# Antibody substitutions against the peroxide stress protein YaaA

Target, YaaA from Clostridium saccharobutylicum (possibly one domain of it): MYSKSLYISLSKFSSFISCTFAEYKEDKIITKGTFAKMARGEMIRYMTEETIENISAIKNFNRLGYKYSEEKSNDKNIVFIR

Starting antibody Fv: VH: EVQLVQSGPELKKPGASVKVSCKASGYTFLYYIINWVRQAPGQGLEWMGWILPYDGELTYADDFKGRFVFSLDTSVSTAYLQISSLKAEDTAVYYCERGHFFDNWGQGTLVTVSS VL: DIQVTQSPSSLSASVGDRVTITCITSTDIYHNLNWYQQKPGKVPKLLISGASTLQPGVPSRFSGSGSGTDFTLTISSLQPEDVATYYCLQNFRTTATFGQGTKVEIK

Backbone model:
């Protein structure tokens, strides 16, 4: 039972936000692999380096080829795809 | 601060090749894609594709599949655009750019192709 | 590739006029559209990201709107320093496409 998501608590929210890092493979979305693990670490570093305190700024994450996917995201889970 | 410094202007004859360099500094080169963008004189911007330095994964825009090749030398944090079999219509300024938001541009490299 | 049609290709307006520029995409790109300003001899400058998010340091007379396939950049009161060419960019998924550009002049 292992999470493929990064859970984030922001000072301006009353609840956690989940971040998922995925890739297209043969027209399917996958959420595991070396890049996803690295992306979770890079998100934490990005938030620290830029003093990120809101969701709109989290959506600007674009390291390791990842980009926010409005198509696959919702209010509780922010998806980044590469 | 993020900087992308490109090689200087090139004057070439049709049929020759050119290699434009883009040296990055101020960030972790391996972790951000490098885009290439073309702008012919008096014309609009055209996205050519990107390359990710971490593993060399790349994408070319449909119109740039062929004579245009992206490459890297990660030991010097440098991306390259090579154009072979140059044609007059390849005359343009070529920009490198970092990331998906197109907000960190190199200064551009003018390539002029004339007989 | 996603096609982007930008209009008009050029316009001429007086200082203080309201200026609108439109981009239409061939498919639904949600809010994945940015607006750029390019002055002669300069690199493009990001004005608006995500269809409507004004970038730091950009004057509040600039605004963006729209979603899906129809997008608009508005300059509420044109200033002399706004003479430039404006581009939209779709950045949906793993590709990008610039609009053809709109050259804005003061008459």
């Amino acid at each position: 039972m292992y999470s493929k998501s990064l859970y984030i608590s922001l000072s301006k929210f009353s609840s956690f936000i989940s971040c998922t890092f995925a890739e297209y493979k043969e027209d399917k979305i996958i959420t595991k692999g070396t890049f996803a693990k690295m992306a979770r670490g890079e998100m934490i570093r990005y938030m620290t380096e830029e003093t990120i305190e809101n969701i709109s700024a989290i959506k600007n994450f674009n390291r390791l080829g990842y980009k926010y996917s409005e198509e696959k995201s919702n209010d509780k889970n922010i998806v980044f795809i590469r | 601060e993020v900087q992308l410094v490109q090689s200087g202007p090139e004057l070439k004859k049709p049929g020759a090749s050119v290699k434009v360099s883009c040296k990055a500094s101020g960030y972790t080169f391996l972790y951000y894609i490098i885009n290439w963008v073309r702008q012919a004189p008096g014309q609009g911007l055209e996205w050519m594709g990107w390359i990710l330095p971490y593993d060399g994964e790349l994408t070319y825009a449909d119109d740039f599949k062929g004579r245009f090749v992206f490459s890297l030398d990660t030991s010097v944090s440098t991306a390259y655009l090579q154009i072979s079999s140059l044609k007059a219509e390849d005359t343009a300024v070529y920009y490198c750019e970092r990331g998906h938001f197109f907000d960190n541009w190199g200064q551009g490299t003018l390539v002029t192709v004339s007989s | 590739d996603i096609q982007v049609t930008q209009s008009p290709s050029s316009l001429s307006a007086s200082v203080g006029d309201r200026v609108t520029i439109t981009c239409i995409t061939s498919t639904d790109i949600y809010h994945n559209l940015n607006w750029y300003q390019q002055k002669p001899g300069k690199v493009p400058k990001l004005l608006i990201s995500g269809a409507s998010t004004l970038q730091p340091g950009v004057p509040s007379r600039f605004s963006g709107s729209g979603s899906g396939t129809d997008f608009t950049l508005t300059i509420s009161s044109l200033q002399p320093e706004d003479v430039a060419t404006y581009y939209c960019l779709q950045n949906f998924r793993t590709t990008a496409t610039f609009g053809q550009g709109t050259k804005v002049e003061i008459k």

The site combines a loop stretch from F61 to S69, helical residues including F35, M38, E42, E49, E70 and E71, and the strand residues Y24, I81 and R82. Antibody residues carry VH or VL and are numbered sequentially along each chain; residues without a prefix belong to the target. Every structure and outcome here is predicted, and nothing rests on a binding measurement. Each step is compared with the working design, the best one so far.

1. Q: What do VH Y32S in CDR-H1 and VH H100N in CDR-H3 do?

A: The design ranks far lower and is dropped. VH Y32 lay against N62 and R63, hydrogen-bonding to R63, while VH H100 bonded to the G65 backbone and touched K67. The variant has no reliable pose, so it is only an inference that smaller side chains cannot hold this loop.

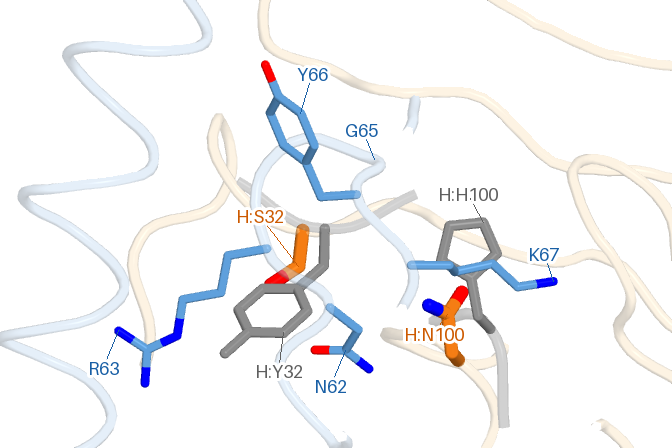
VH Y32S and VH H100N near N62, R63, G65 and K67, with old side chains gray, new ones orange and target residues blue. In every panel, a dashed line is a polar contact in that particular model; the text counts only contacts that most of the models share.

2. Q: How do VH Y31R in CDR-H1 and VH Y54H in CDR-H2 fare?

A: Predicted binding is stronger, and both are kept. VH Y31 rested on E42 and L64. The arginine retains its backbone bond to L64 and forms salt bridges with E42 and E49, which plausibly outweigh the positive charge of nearby R45 and R63. VH H54 keeps the tyrosine's contacts with F35 and M38 and adds L64.

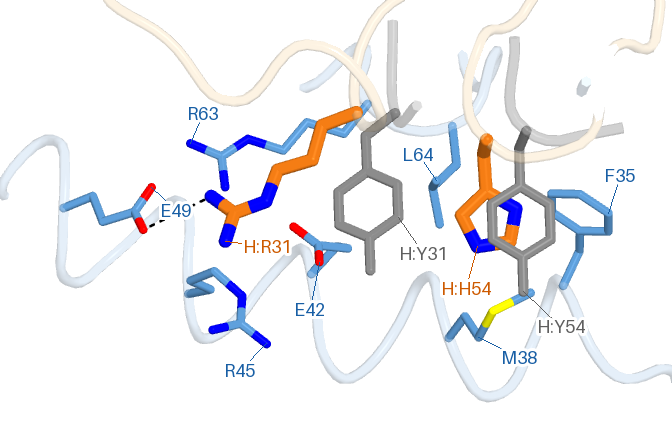
VH Y31R and VH Y54H with F35, M38, E42, E49 and L64.

3. Q: What follows from VL H31W and VL N32R, both in CDR-L1?

A: Computed binding goes down sharply, and no trustworthy pose emerges. VL H31 had hydrogen-bonded to E70, and VL N32 to K67. Tryptophan may be too bulky, or arginine may repel K67.

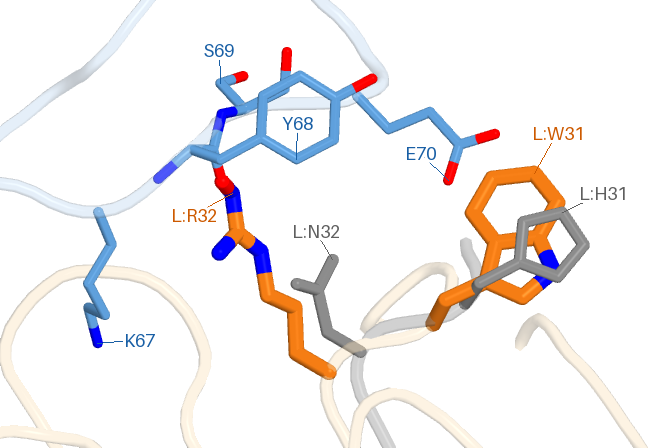
VL H31W and VL N32R beside K67, Y68, S69 and E70.

4. Q: And VL Y30T in CDR-L1 with VL R93K in CDR-L3?

A: This pair is strongly disfavored by the calculation, which cannot place the antibody with confidence. VL Y30 covered E70 and E71, while VL R93 bonded to Y24 and paired with E71. Threonine offers less surface, and lysine keeps the charge but lacks arginine's flat hydrogen-bonding group. Either could matter.

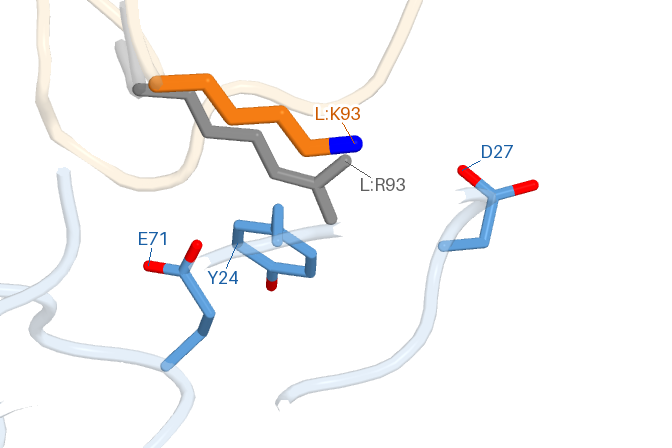
VL R93K near Y24, D27 and E71.

5. Q: What comes of VH D55N in CDR-H2 and VL F92V in CDR-L3?

A: The ranking hardly moves, and the working design stays. VH N55 sits against F35 as the aspartate did. VL V92 gives up the phenylalanine's contact with E71 and only grazes K67, suggesting that this ring contributes little.

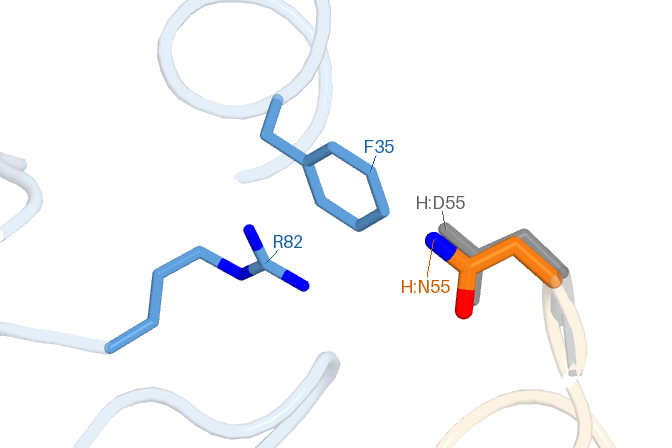
VH D55N with F35 and R82.

6. Q: How does the design respond to VH Y32Q and VL F92Y?

A: Predicted binding is much weaker. VH Q32 hydrogen-bonds to N62 but loses the tyrosine's packing and its bond to R63. VL Y92 now hydrogen-bonds to E71. Together with step 1, this points toward the loss of VH Y32, although neither step isolates it.

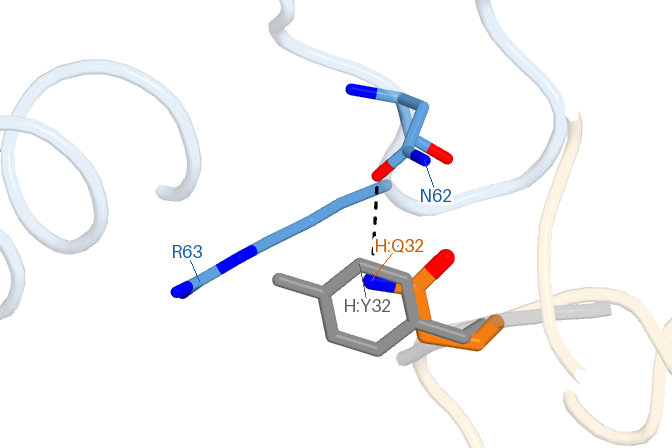
VH Y32Q beside N62 and R63.

7. Q: What about VH F101Y in CDR-H3 with VL F92H?

A: The calculation favors the pair, and both join the working design. VH Y101 preserves the ring's contact with N60 and N62, and its added hydroxyl plausibly helps through a new bond to the K59 backbone. VL H92 still rests on E71. Elsewhere, VH D55 leaves F35 for a salt bridge with R82.

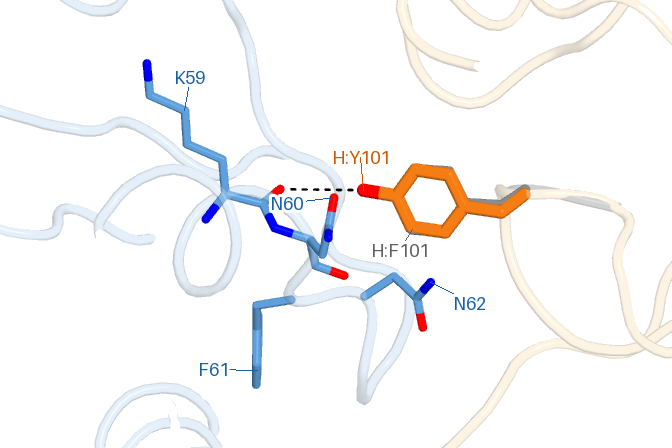
VH F101Y with K59, N60, F61 and N62.

8. Q: Where do VH H54W and VH Y101L leave the design?

A: It ranks lower. VH W54 touches M38 and L64, just as the histidine does by this stage. VH L101 has no lasting contact with the target, giving up K59, N60 and N62, and VL N32 and VL N91 loosen their hold on K67. The missing tyrosine is the likelier cause.

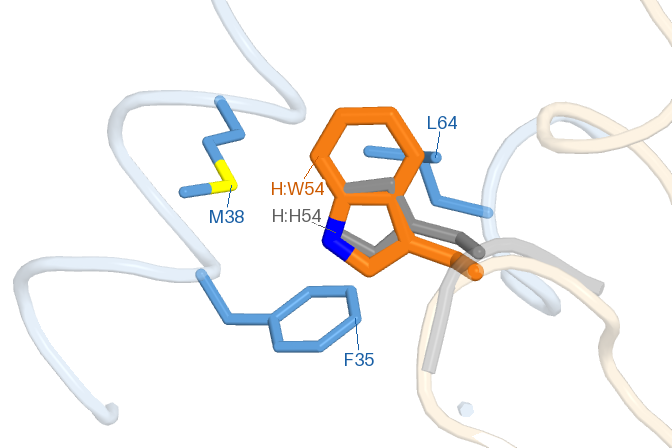
VH H54W near F35, M38 and L64.

9. Q: What is the effect of VH R31N with VL H31K?

A: The pair is expected to hurt. VH N31 keeps the L64 backbone bond, but a neutral hydrogen bond to E42 replaces the salt bridges with E42 and E49. VL K31 retains the backbone bond to E70 and loses the histidine's side-chain bond, despite its complementary charge. VH D55 also parts from R82.

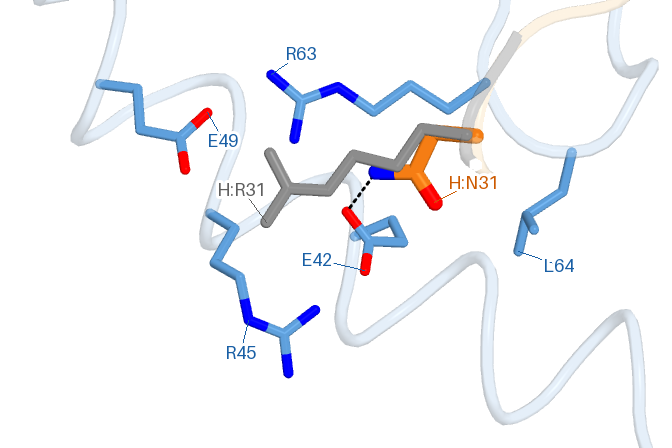
VH R31N with E42, E49, R63 and L64.

10. Q: What happens with VL R93Y and VL T94P in CDR-L3?

A: Computed binding goes far down, and the pose is too uncertain to read. Tyrosine cannot reproduce the salt bridge from VL R93 to E71. Proline, replacing a threonine that touched R82, may also distort the CDR.

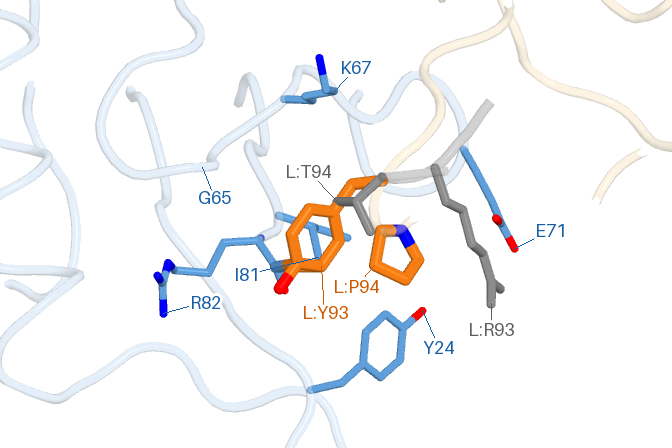
VL R93Y and VL T94P near Y24, E71, I81 and R82.

11. Q: How do VL Y30S and the CDR-L3 substitution VL N91H compare with the working design?

A: They rank much lower. VL S30 merely brushes E71, where the tyrosine covered both E70 and E71. VL H91 keeps the asparagine's backbone bond to K67 and adds a side-chain bond. However, VL H31 loses its backbone bond to E70, VL N32 releases K67 and VH D55 releases R82. As in step 4, the missing ring may matter.

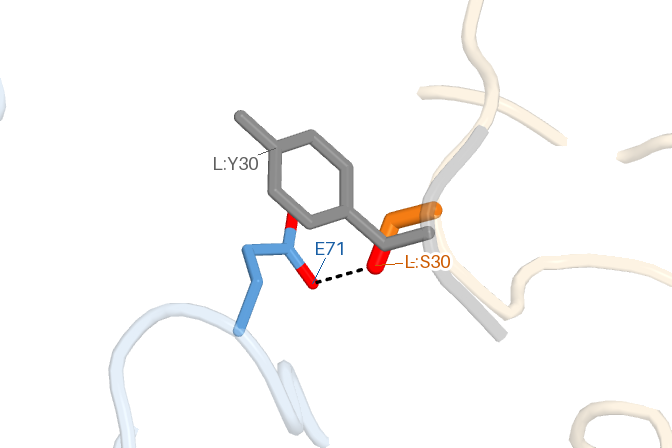
VL Y30S near E71, with the old binder laid onto the new pose.

12. Q: What do VH R31Y and VH H54F bring?

A: They are expected to hurt considerably. VH Y31 packs against E42 and L64 and hydrogen-bonds to E42, but forms no salt bridge. VH F54 keeps M38 and L64 and adds F35. Lost charge pairing would fit steps 2 and 9, though a preference for histidine at VH 54 could contribute.

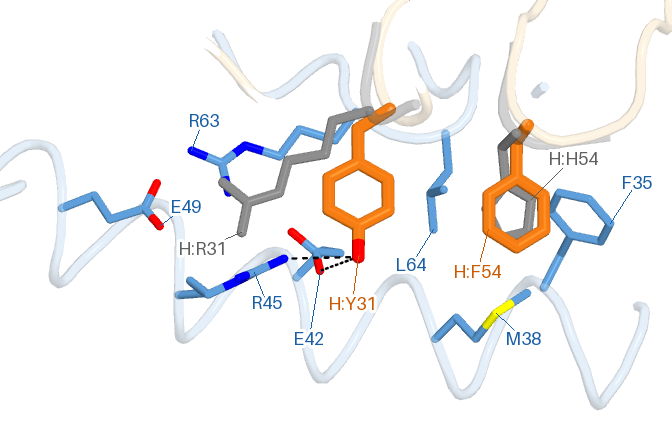
VH R31Y and VH H54F with F35, M38, E42, E49 and L64.

13. Q: What results from VL Y30F and VL N91D?

A: Predicted binding is about the same, so neither is adopted. VL F30 still covers E70 and E71, suggesting that the ring matters more than the hydroxyl. VL D91 keeps the backbone bond to K67 and adds a salt bridge to it. The contacts do not explain why no gain follows.

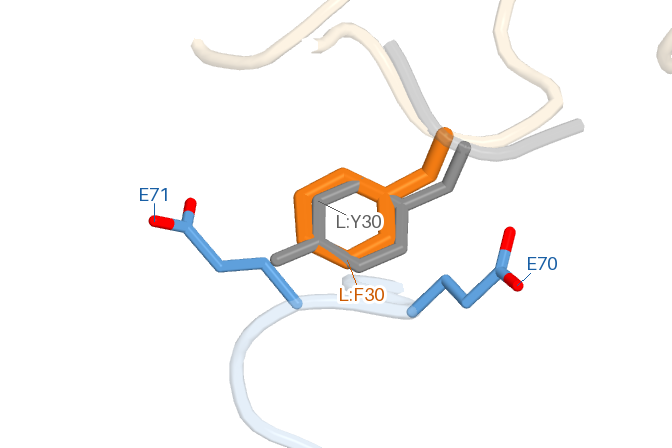
VL Y30F beside E70 and E71.

14. Q: How do VH R31T and VH I33A, both in CDR-H1, turn out?

A: The calculation strongly disfavors them. VH T31 keeps R63 and the L64 backbone bond but reaches neither E42 nor E49. VH I33 only skimmed G65, and alanine makes no consistent contact. The lost salt bridges are again suspect, although the isoleucine may also support the CDR's shape.

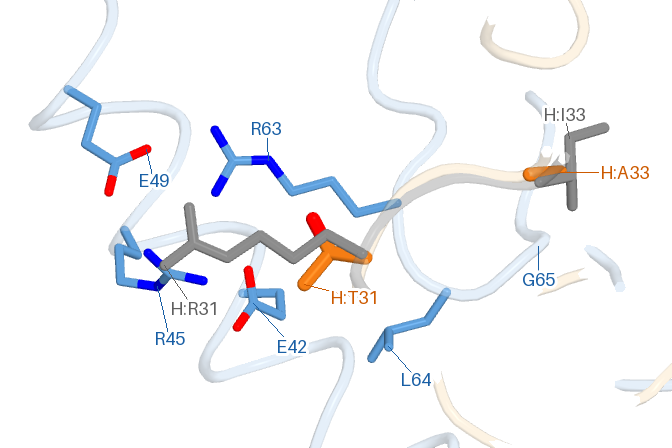
VH R31T and VH I33A near E42, E49, R63, L64 and G65.

15. Q: And VH H100S together with VL H92E?

A: Computed binding goes down steeply. VH S100 still touches K67 but bonds to the backbone of Y66 instead of G65. VL E92 gains a backbone bond to K67, yet puts a negative charge beside E71, and the salt bridge from VL R93 to E71 disappears. Repulsion is a plausible contributor, as is the smaller side chain at VH 100.

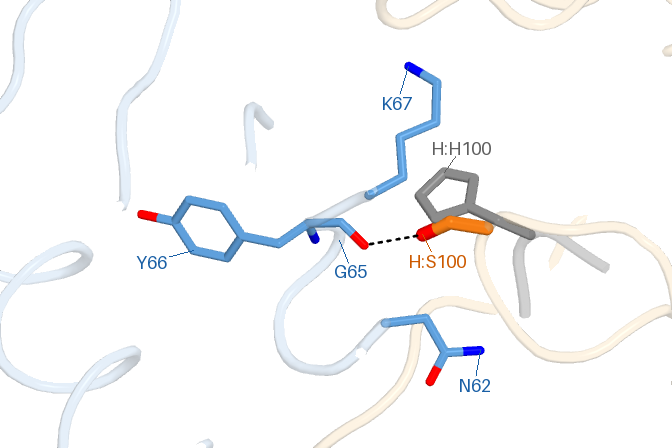
VH H100S with N62, G65, Y66 and K67.

16. Q: What do VH L52V and VH D55R do in CDR-H2?

A: The variant ranks far lower. VH L52 packed against L64, which the shorter valine scarcely reaches. VH R55 lies on F35, and the aspartate's salt bridge with R82 is gone. Since neutral asparagine was tolerated in step 5, before that bridge formed, the cost may come from the added positive charge or the thinner packing.

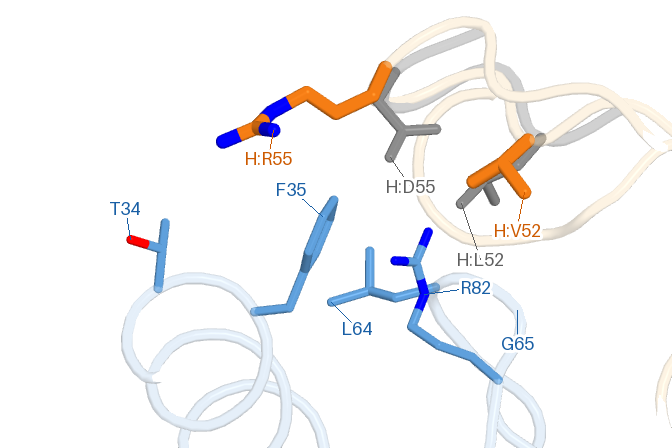
VH L52V and VH D55R near F35, L64 and R82.

17. Q: What is the outcome of VH E57D in CDR-H2 with VL N32Q?

A: The pair is expected to help, and both are kept. VH D57 maintains the salt bridge to R82 with a shorter side chain. The longer VL Q32 exchanges the bond to K67 for one to the Y68 backbone and rests against E70. VL H92 gains a backbone bond to K67, and VL T94 reaches I81. A closer CDR-L3 fit may contribute, but neither substitution can take sole credit.

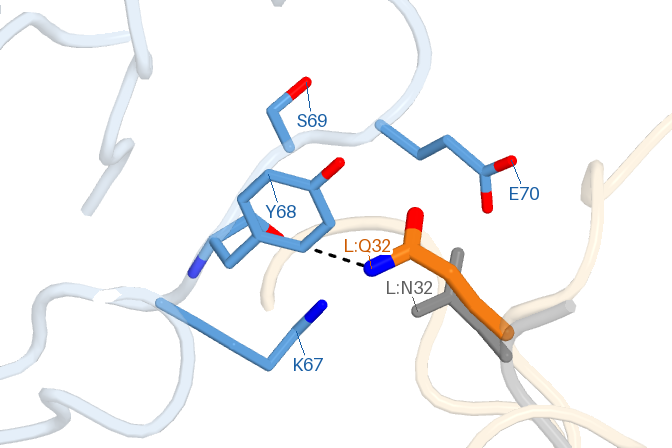
VL N32Q with K67, Y68, S69 and E70.

The best design overall comes from step 17. It carries VH Y31R, VH Y54H, VH E57D, VH F101Y, VL N32Q and VL F92H, ranks far higher than the start, and has a confidently predicted interface.

Final sequence: VH: EVQLVQSGPELKKPGASVKVSCKASGYTFLRYIINWVRQAPGQGLEWMGWILPHDGDLTYADDFKGRFVFSLDTSVSTAYLQISSLKAEDTAVYYCERGHYFDNWGQGTLVTVSS VL: DIQVTQSPSSLSASVGDRVTITCITSTDIYHQLNWYQQKPGKVPKLLISGASTLQPGVPSRFSGSGSGTDFTLTISSLQPEDVATYYCLQNHRTTATFGQGTKVEIK

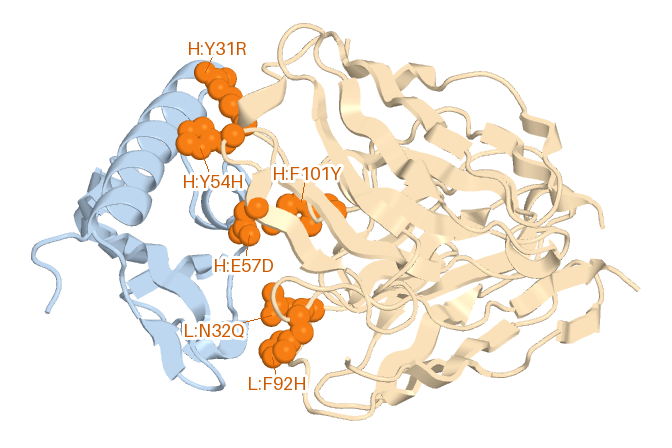
The final complex, with the target pale blue, the binder pale orange and side chains that differ from the start as orange spheres.

What does this target want from a binder? Because the substitutions came in pairs, preferences at single positions remain inferences. The predictions favor matched charges around the site: arginine at VH 31 for E42 and E49, arginine at VL 93 for E71, D27 and Y24, and acidic residues at VH 55 and VH 57 facing R82.

Along the central loop, they favor rings that both pack and hydrogen-bond: VH Y32 at N62 and R63, VH H100 at G65 and K67, and VH Y101 at K59, N60 and N62. VH L52 and VH H54 cover L64, with the histidine also touching M38. Around Y68, E70 and E71, the favored arrangement is an aromatic ring at VL 30, histidine at VL 31 and glutamine at VL 32, while VL 91 and VL 92 bond to K67 through their backbones.

The predictions argue against replacing either arginine, shrinking the rings at VH 32, VH 100, VH 101 or VL 30, and placing an acid beside E71 or a base near R82. An extra hydrogen bond or salt bridge is no guarantee of stronger predicted binding, especially when neighboring contacts are lost.